Student: The target is ubiquitin fusion degradation protein UFD1 from Apicomplexa, possibly just one domain of it, and the binder is a nanobody.

Target sequence: MMQQLCLKEGDIVRVTSISLPKGTFVKLKPCSKDFMELSNHRTVLETALRNYATLTIGDNIVIHYLGKTYEIKIVDLKPAFACTIIETDVEVEFEEPFESKHNND

Starting design: QVQLVESGGGLVQPGGSLRLSCAASGFDIDDYNFNWYRQVPGQGLEWVTSIYSDNEPNYADSVKGRFTVSRDNPKSTVSLQMNSLKPEDTGVYYCMAGHRYYSHEPHWGQGTQVTVSS

Predicted complex (target, then binder):
Amino acid sequence: MMQQLCLKEGDIVRVTSISLPKGTFVKLKPCSKDFMELSNHRTVLETALRNYATLTIGDNIVIHYLGKTYEIKIVDLKPAFACTIIETDVEVEFEEPFESKHNND
Amino acid sequence: QVQLVESGGGLVQPGGSLRLSCAASGFDIDDYNFNWYRQVPGQGLEWVTSIYSDNEPNYADSVKGRFTVSRDNPKSTVSLQMNSLKPEDTGVYYCMAGHRYYSHEPHWGQGTQVTVSS
Repeated sequence: MMQQLCLKEGDIVRVTSISLPKGTFVKLKPCSKDFMELSNHRTVLETALRNYATLTIGDNIVIHYLGKTYEIKIVDLKPAFACTIIETDVEVEFEEPFESKHNND
Repeated sequence: QVQLVESGGGLVQPGGSLRLSCAASGFDIDDYNFNWYRQVPGQGLEWVTSIYSDNEPNYADSVKGRFTVSRDNPKSTVSLQMNSLKPEDTGVYYCMAGHRYYSHEPHWGQGTQVTVSS
């Protein structure tokens, strides 16, 4: 999948497309324990990921489920800084959630 | 001042080798993953390889087995050994450093030209 990338040089913006590799692995860190306490958290995540074409290290995944909003940070991603996940089997690993302070940011 | 400077590009015959270097200054590379991209004029960037902060390399299928990426944290450098070069490897090669954890603006070099032609 090809994406456009805006590269800034002072006050000048260049638009360059970028071909992203298929993601094979993502490590996720929930912003609070609440997400991991869902008995079906993997199914909820899988459904939410269908709304994402790409993932980038450092971005948050936002999940709206049963009237609540969950934020999950992407803390590792392979094979590259940004990857496409369209029609891709991505291995998912969860890291221990952030403490509540980060959840309020 | 944060800077990435690529070097080692040049003109080489098919089947030849080149070694690219990416020299980093103004930041500690320990917490950064490095990526190499290449661009043929008039086309977009293509991901070539990554080397993670823990030294794990990853390669695009088109270069696997021919290219080797490495990093030398004490010297603040990342290197790309390119063997068995083909005409389709021609392009401007860019080094990019992205923080392994935070969503910081990535650092890009200015690029180095690699031309594979008989």

How does this design sit?

Tutor: All structures and binding effects here come from computation, not laboratory measurement. Numbering is sequential along each chain, not by an antibody scheme.

In the binder's framework, Leu45 forms backbone hydrogen bonds with target strand residues Ser17 and Ser19, while Tyr37, Trp47 and Trp108 add packing. The binder's CDR2 loop meets the target's Leu77 to Ala80, and CDR3 reaches the target's Gly58, Val75 and Phe81.

Student: The first trial puts asparagine in place of Tyr102, in the binder's CDR3. What happens?

Tutor: It is predicted to boost binding. The tyrosine only grazes target Gly58, whereas asparagine's small polar amide accepts a hydrogen bond from target Lys73, a plausible source of the gain. This variant becomes the parent sequence, the best so far, on which further trials build.

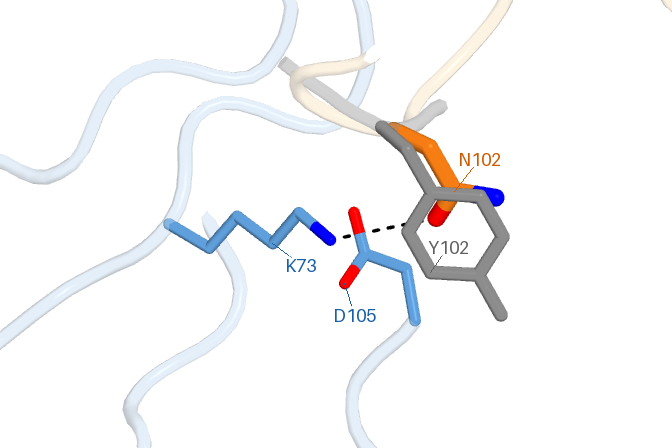
Asparagine in place of Tyr102 near target Lys73 and Asp105, with the old side chain gray, the new one orange and target residues blue. Dashes in these pictures mark polar contacts in a single prediction; the text counts only contacts that most of the models share.

Student: What about leucine in place of Tyr52 in CDR2, with valine in place of Tyr101 in CDR3?

Tutor: The calculation strongly disfavors the pair and finds no reliable binding arrangement. Tyr52 lies against target Leu77, Lys78 and Pro79 and hydrogen-bonds to the backbone of Leu77, Pro79 and Ala80. Tyr101 rests on target Val75. Both replacements lack the ring and hydroxyl, so either could be responsible.

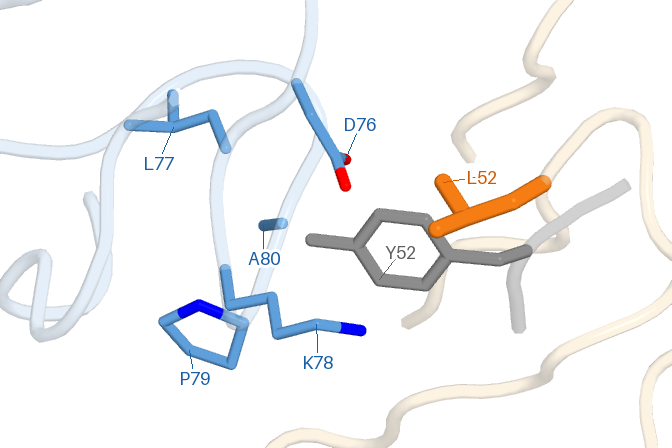
Leucine in place of Tyr52, beside target residues Asp76 to Ala80.

Student: And glycine in place of Ser50, in CDR2?

Tutor: The modelled interaction gets much weaker, with no dependable placement of the binder. Ser50 hydrogen-bonds to the backbone of target Pro79. Glycine has no hydroxyl to offer and may also loosen the binder's own backbone.

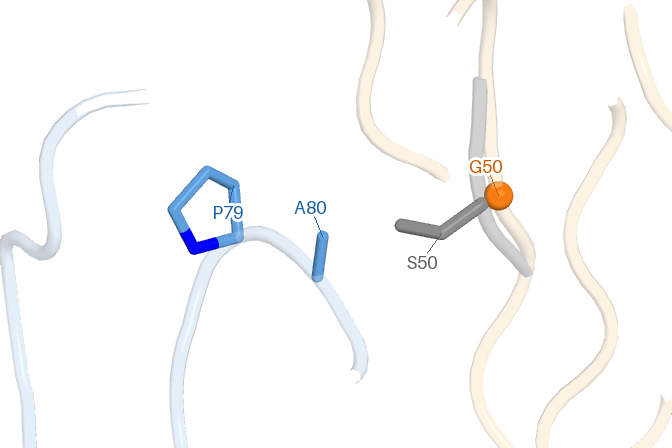
Glycine in place of Ser50, overlaid on the parent's pose near target Pro79 and Ala80.

Student: Suppose CDR3 takes isoleucine in place of Arg100 and phenylalanine in place of Tyr101.

Tutor: That is predicted to diminish binding. Position 100 just brushes target Ile57 and Val75 with either residue. Phe101 gives up the tyrosine's packing on Val75 for glancing contacts nearby. That loss may explain the result, though removing arginine's charge could also matter.

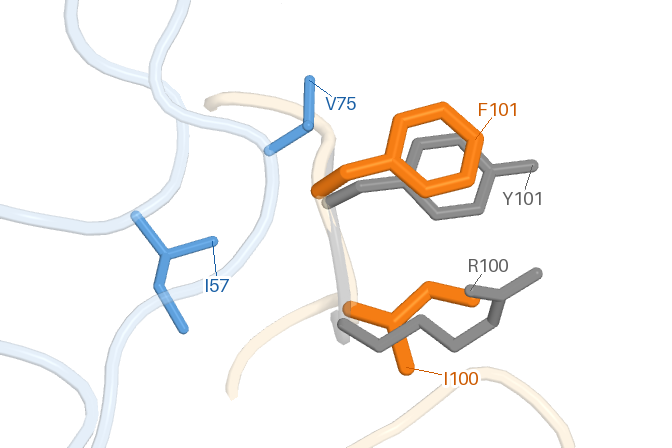
Isoleucine in place of Arg100 and phenylalanine in place of Tyr101, near target Ile57 and Val75.

Student: How does phenylalanine in place of Ser50 fare?

Tutor: It is heavily disfavored by the calculation, and the binder's position becomes uncertain. The ring cannot reproduce serine's hydrogen bond to target Pro79 and is probably too bulky so close to the target backbone.

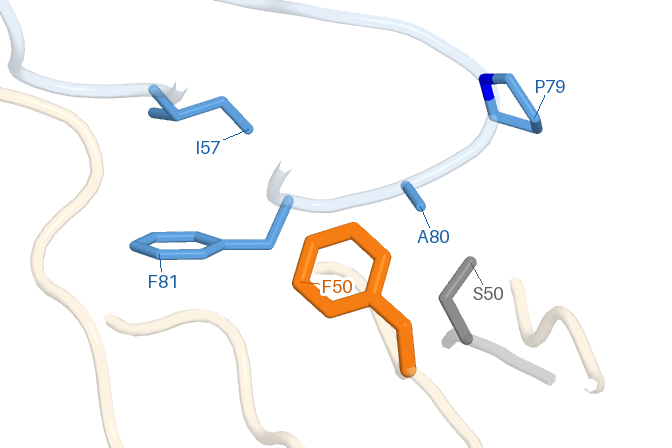
Phenylalanine in place of Ser50, near target Ile57, Pro79, Ala80 and Phe81.

Student: Next is tyrosine in place of Asn58 in CDR2, with glycine in place of Ser103 in CDR3.

Tutor: The modelled interaction gets stronger. Asn58 packs against target Pro79, while the broader tyrosine covers Lys78 too; aromatic rings suit both proline and lysine's carbon chain. Gly103 trades serine's packing on target Gly58 for light contact there and with Ile57.

Elsewhere, binder Asn35 gains a hydrogen bond to the backbone of target Phe81, and binder Glu56 stops packing on Lys78 but keeps its salt bridge to it. Neither substitution can be credited alone, and both enter the parent sequence.

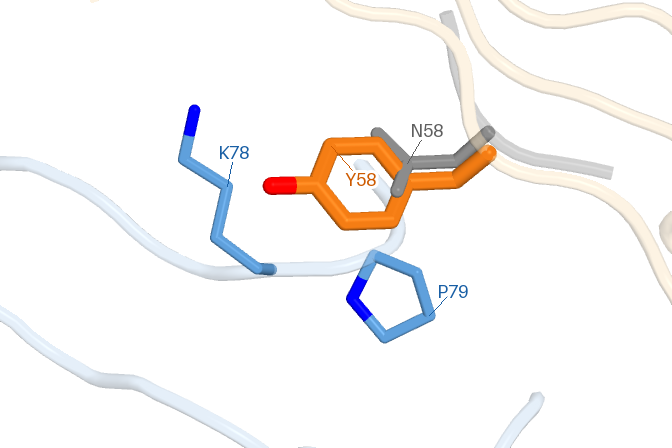
Tyrosine in place of Asn58, beside target Lys78 and Pro79.

Student: What does aspartate in place of Asn102 do?

Tutor: Predicted binding is essentially unchanged. In the current parent sequence, Asn102 no longer shows its hydrogen bond and only skims target Ile57, Gly58 and Lys73. Aspartate does likewise, forming no salt bridge despite the nearby lysine. Asparagine stays.

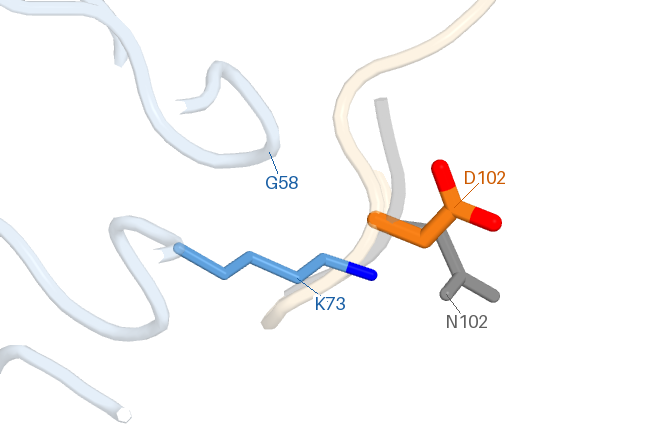
Aspartate in place of Asn102, near target Gly58 and Lys73.

Student: And arginine in place of Ser50, together with alanine in place of Gly98 in CDR3?

Tutor: These are predicted to diminish binding sharply, leaving no convincing complex. Arginine puts a long, charged chain where serine bonds to target Pro79, and Gly98 has only faint contact with target Phe81. The earlier Ser50 trials make arginine the likelier cause, but alanine's effect is not isolated.

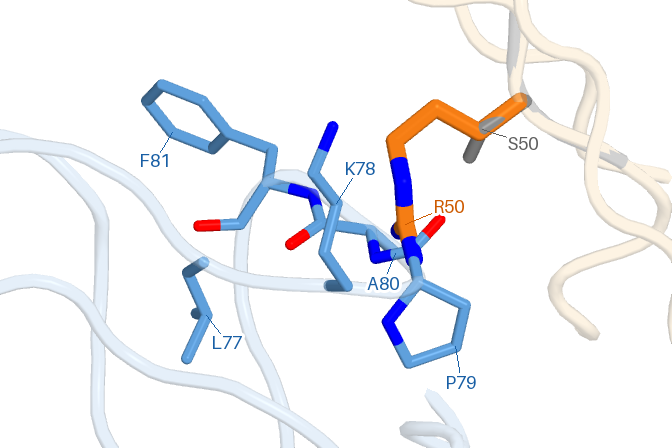
Arginine in place of Ser50, overlaid on the parent's pose beside target Leu77 to Phe81.

Student: What about arginine in place of Glu56, in CDR2?

Tutor: The calculation rates it about level with the parent sequence. The salt bridge to target Lys78 disappears, and arginine finds no lasting partner. Since even reversing the charge matters little, that bridge appears dispensable. Glu56 is retained.

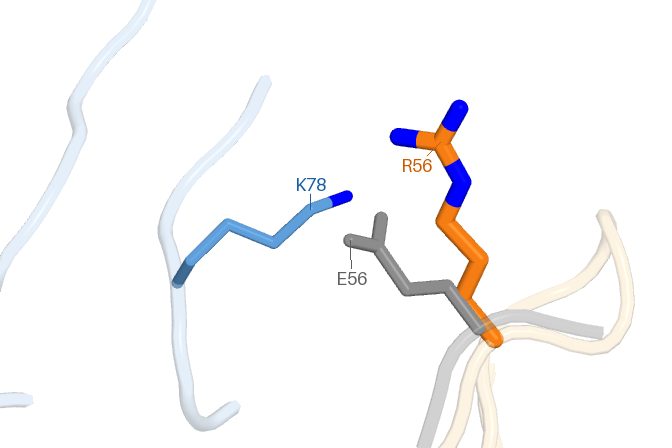
Arginine in place of Glu56, near target Lys78.

Student: Now alanine in place of Tyr58, with isoleucine in place of Pro106 in CDR3?

Tutor: The modelled interaction weakens greatly, and no trustworthy arrangement emerges. Alanine is too short to cover target Lys78 and Pro79 as tyrosine does. Pro106 sits against target Phe81, and its rigid ring may also shape the loop. Either loss could be decisive.

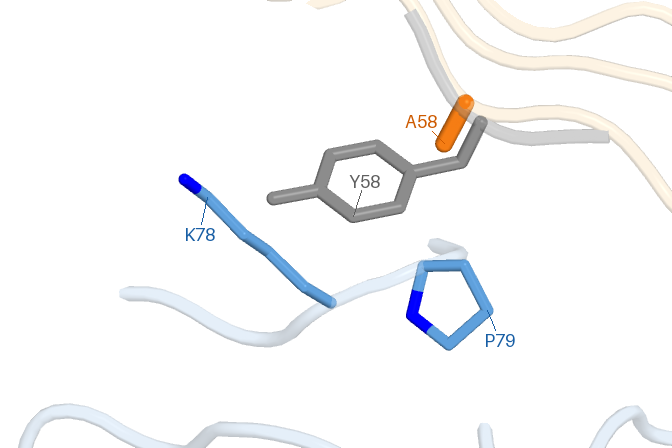
Alanine in place of Tyr58, beside target Lys78 and Pro79.

Student: And phenylalanine in place of Pro106, alone?

Tutor: The calculation disfavors it by a wide margin. Unlike proline, phenylalanine keeps no stable contact with target Phe81 or any other target residue. Binder Asn35 loses its bond to Phe81, and binder Tyr101 leaves target Val75. New hydrogen bonds, from binder Gly103 to target Ile57 and binder His104 to target Asp59, do not compensate. The shifts suggest that proline holds CDR3 in a useful shape.

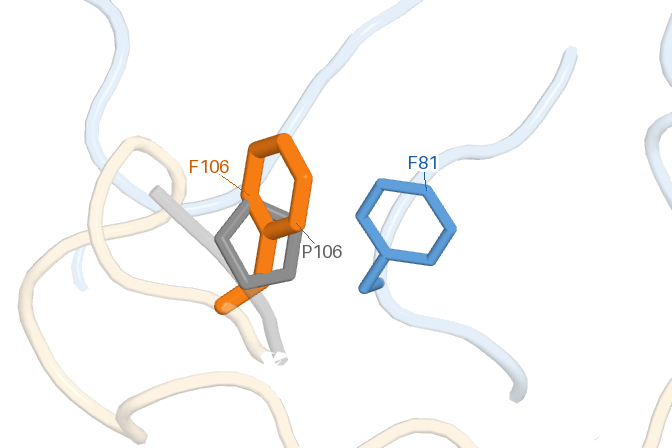
Phenylalanine in place of Pro106, near target Phe81.

Student: What follows from leucine in place of Tyr58 and proline in place of Gly98?

Tutor: A large drop in predicted binding, with the binder's placement unresolved. Leucine lacks the flat face that tyrosine presents to target Lys78 and Pro79. Proline restricts the backbone where glycine lightly meets target Phe81. Their effects cannot be separated.

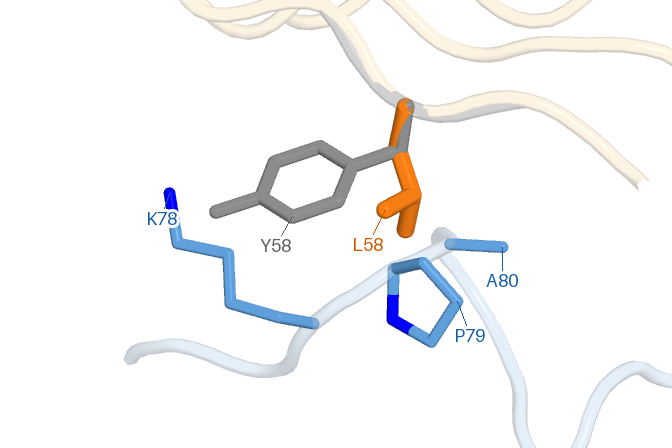
Leucine in place of Tyr58, overlaid on the parent's pose near target Lys78, Pro79 and Ala80.

Student: How about isoleucine in place of Ser50?

Tutor: The modelled interaction is far weaker, again without a credible fit. Isoleucine is branched and nonpolar, so it probably crowds the site, and its side chain cannot hydrogen-bond to target Pro79.

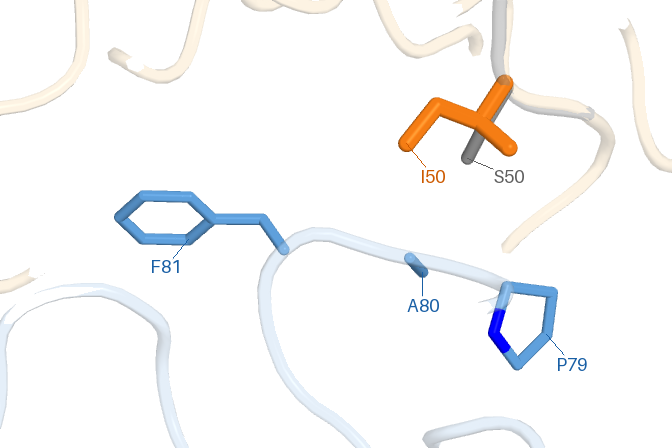
Isoleucine in place of Ser50, overlaid on the parent's pose near target Pro79, Ala80 and Phe81.

Student: And glycine in place of Tyr58, with leucine in place of Asn102?

Tutor: Together they are strongly disfavored, and the calculation settles on no clear complex. Glycine removes the ring from target Lys78 and Pro79, while leucine puts a greasy group near target Lys73. Asn102's contacts are light, so I suspect the missing tyrosine, though every trial removing it includes another substitution.

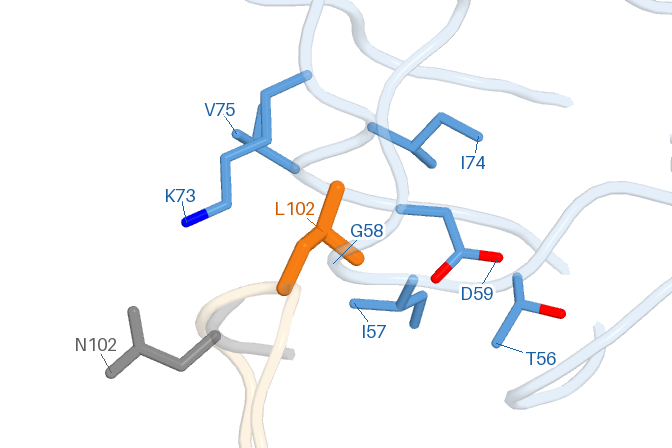
Leucine in place of Asn102, overlaid on the parent's pose near target Thr56 to Asp59 and Lys73 to Val75.

Student: What about phenylalanine in place of Gly98 and tyrosine in place of Gly103?

Tutor: The modelled interaction stays about as strong. Both glycines make only slight contact, whereas Phe98 presses against target Ile57 and Phe81. Tyr103 covers target Ile57, Gly58, Lys73 and Val75 and hydrogen-bonds to Val75's backbone.

However, binder Asn35 swaps its Phe81 bond for packing on target Ala80, binder Tyr52 stops packing on target Leu77, and the Glu56 salt bridge goes. Gains and losses may cancel, and the parent sequence stands.

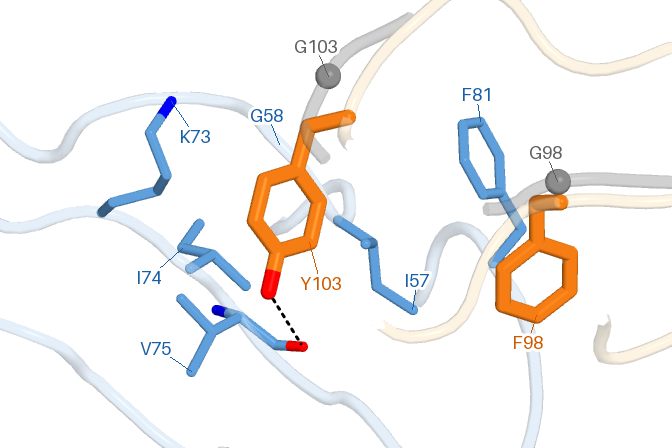
Phenylalanine in place of Gly98 and tyrosine in place of Gly103, near target Ile57, Gly58, Lys73 to Val75 and Phe81.

Student: And threonine in place of Gly103?

Tutor: It is predicted to diminish binding. Glycine's light touch on target Ile57 and Gly58 gives way to no persistent contact. That small loss hardly explains the result; perhaps threonine constrains the loop without adding packing in return.

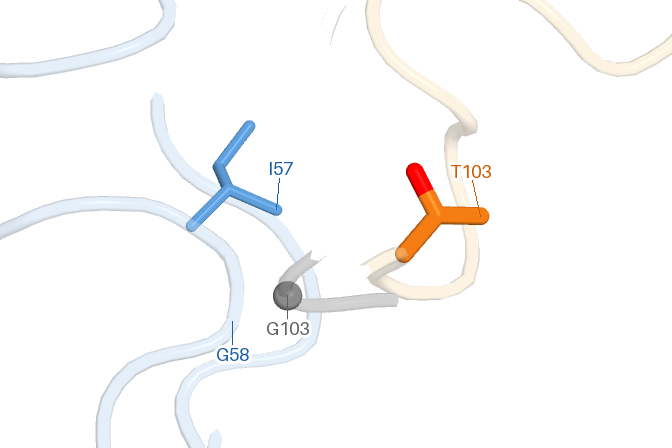
Threonine in place of Gly103, near target Ile57 and Gly58.

Student: What happens with threonine in place of Ser50 and glutamine in place of Gly103?

Tutor: The modelled interaction gets much weaker. Threonine preserves the hydrogen bond to target Pro79, and glutamine adds packing on target Ile57 and Phe81. Yet binder Asn35 and Pro106 lose their hold on Phe81, and binder Tyr101 loses target Val75. Glutamine may displace CDR3, or threonine's extra methyl may crowd its site. Keeping the Pro79 bond is evidently not enough.

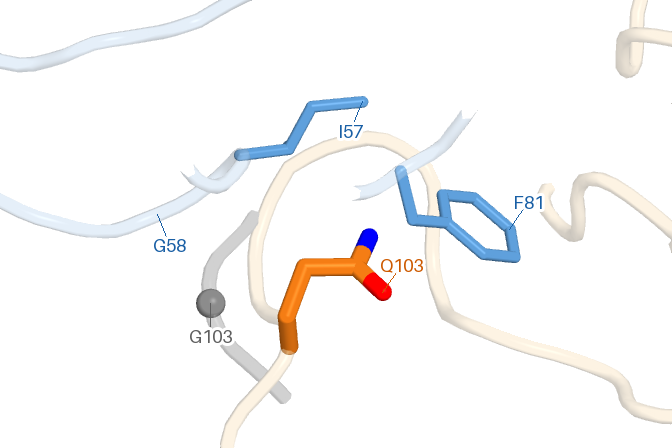
Glutamine in place of Gly103, near target Ile57, Gly58 and Phe81.

Student: And glutamine in place of Tyr52?

Tutor: The calculation strongly disfavors it and cannot place the binder with confidence. Glutamine can form hydrogen bonds, but probably cannot match tyrosine's combination of backbone bonding and flat packing along the target's Leu77 to Ala80.

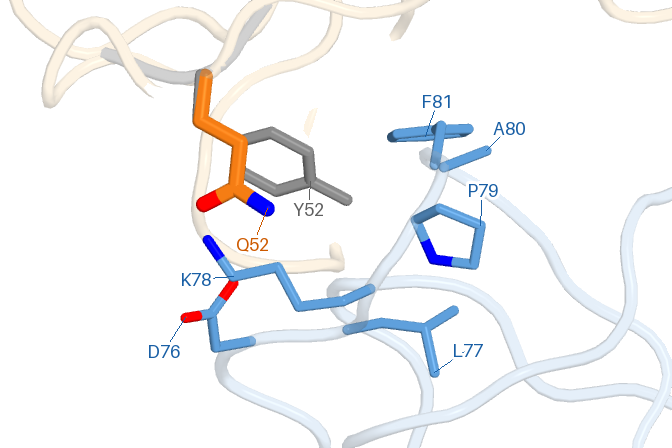
Glutamine in place of Tyr52, overlaid on the parent's pose beside target Asp76 to Phe81.

Student: Which design comes out best overall?

Tutor: The one with asparagine in place of Tyr102, tyrosine in place of Asn58 and glycine in place of Ser103. The calculation favors it far above the starting design and is confident about its interface.

Final design: QVQLVESGGGLVQPGGSLRLSCAASGFDIDDYNFNWYRQVPGQGLEWVTSIYSDNEPYYADSVKGRFTVSRDNPKSTVSLQMNSLKPEDTGVYYCMAGHRYNGHEPHWGQGTQVTVSS

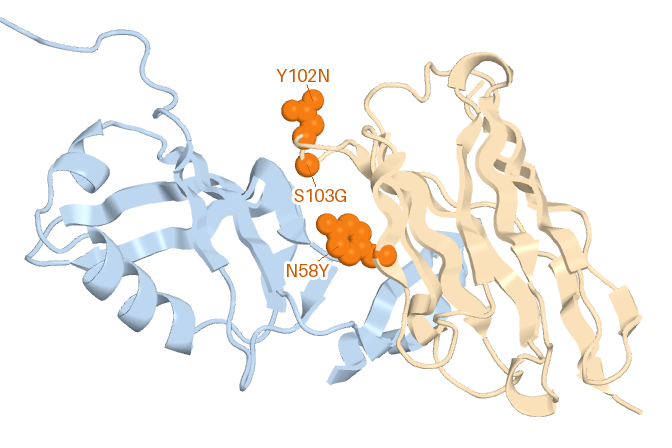
The whole final complex, with the target pale blue, the binder pale orange and side chains that differ from the start as orange spheres.

Student: So what does this target want from a binder?

Tutor: The predictions favor a close fit along the target's Leu77 to Phe81. On the binder, that means a small hydroxyl-bearing serine at 50, tyrosine at 52 for packing and backbone bonds, and proline at 106 against Phe81. Tyrosines at 58, over Lys78 and Pro79, and at 101, on Val75, also look valuable, although they were only changed in combination.

Binder Asn35 and Met96 further engage Phe81, while Tyr37, Leu45, Trp47 and Trp108 provide the framework contacts. None of these was varied, so their importance is inferred from the structure.

Binder position 102 suits a small polar residue, asparagine or aspartate, and position 56 tolerates either charge. Glycine serves at 103, where threonine is disfavored. The predictions argue against removing or enlarging the Ser50 side chain, replacing Tyr52 or Pro106, and adding CDR3 contacts at the expense of those already on target Phe81 and Val75.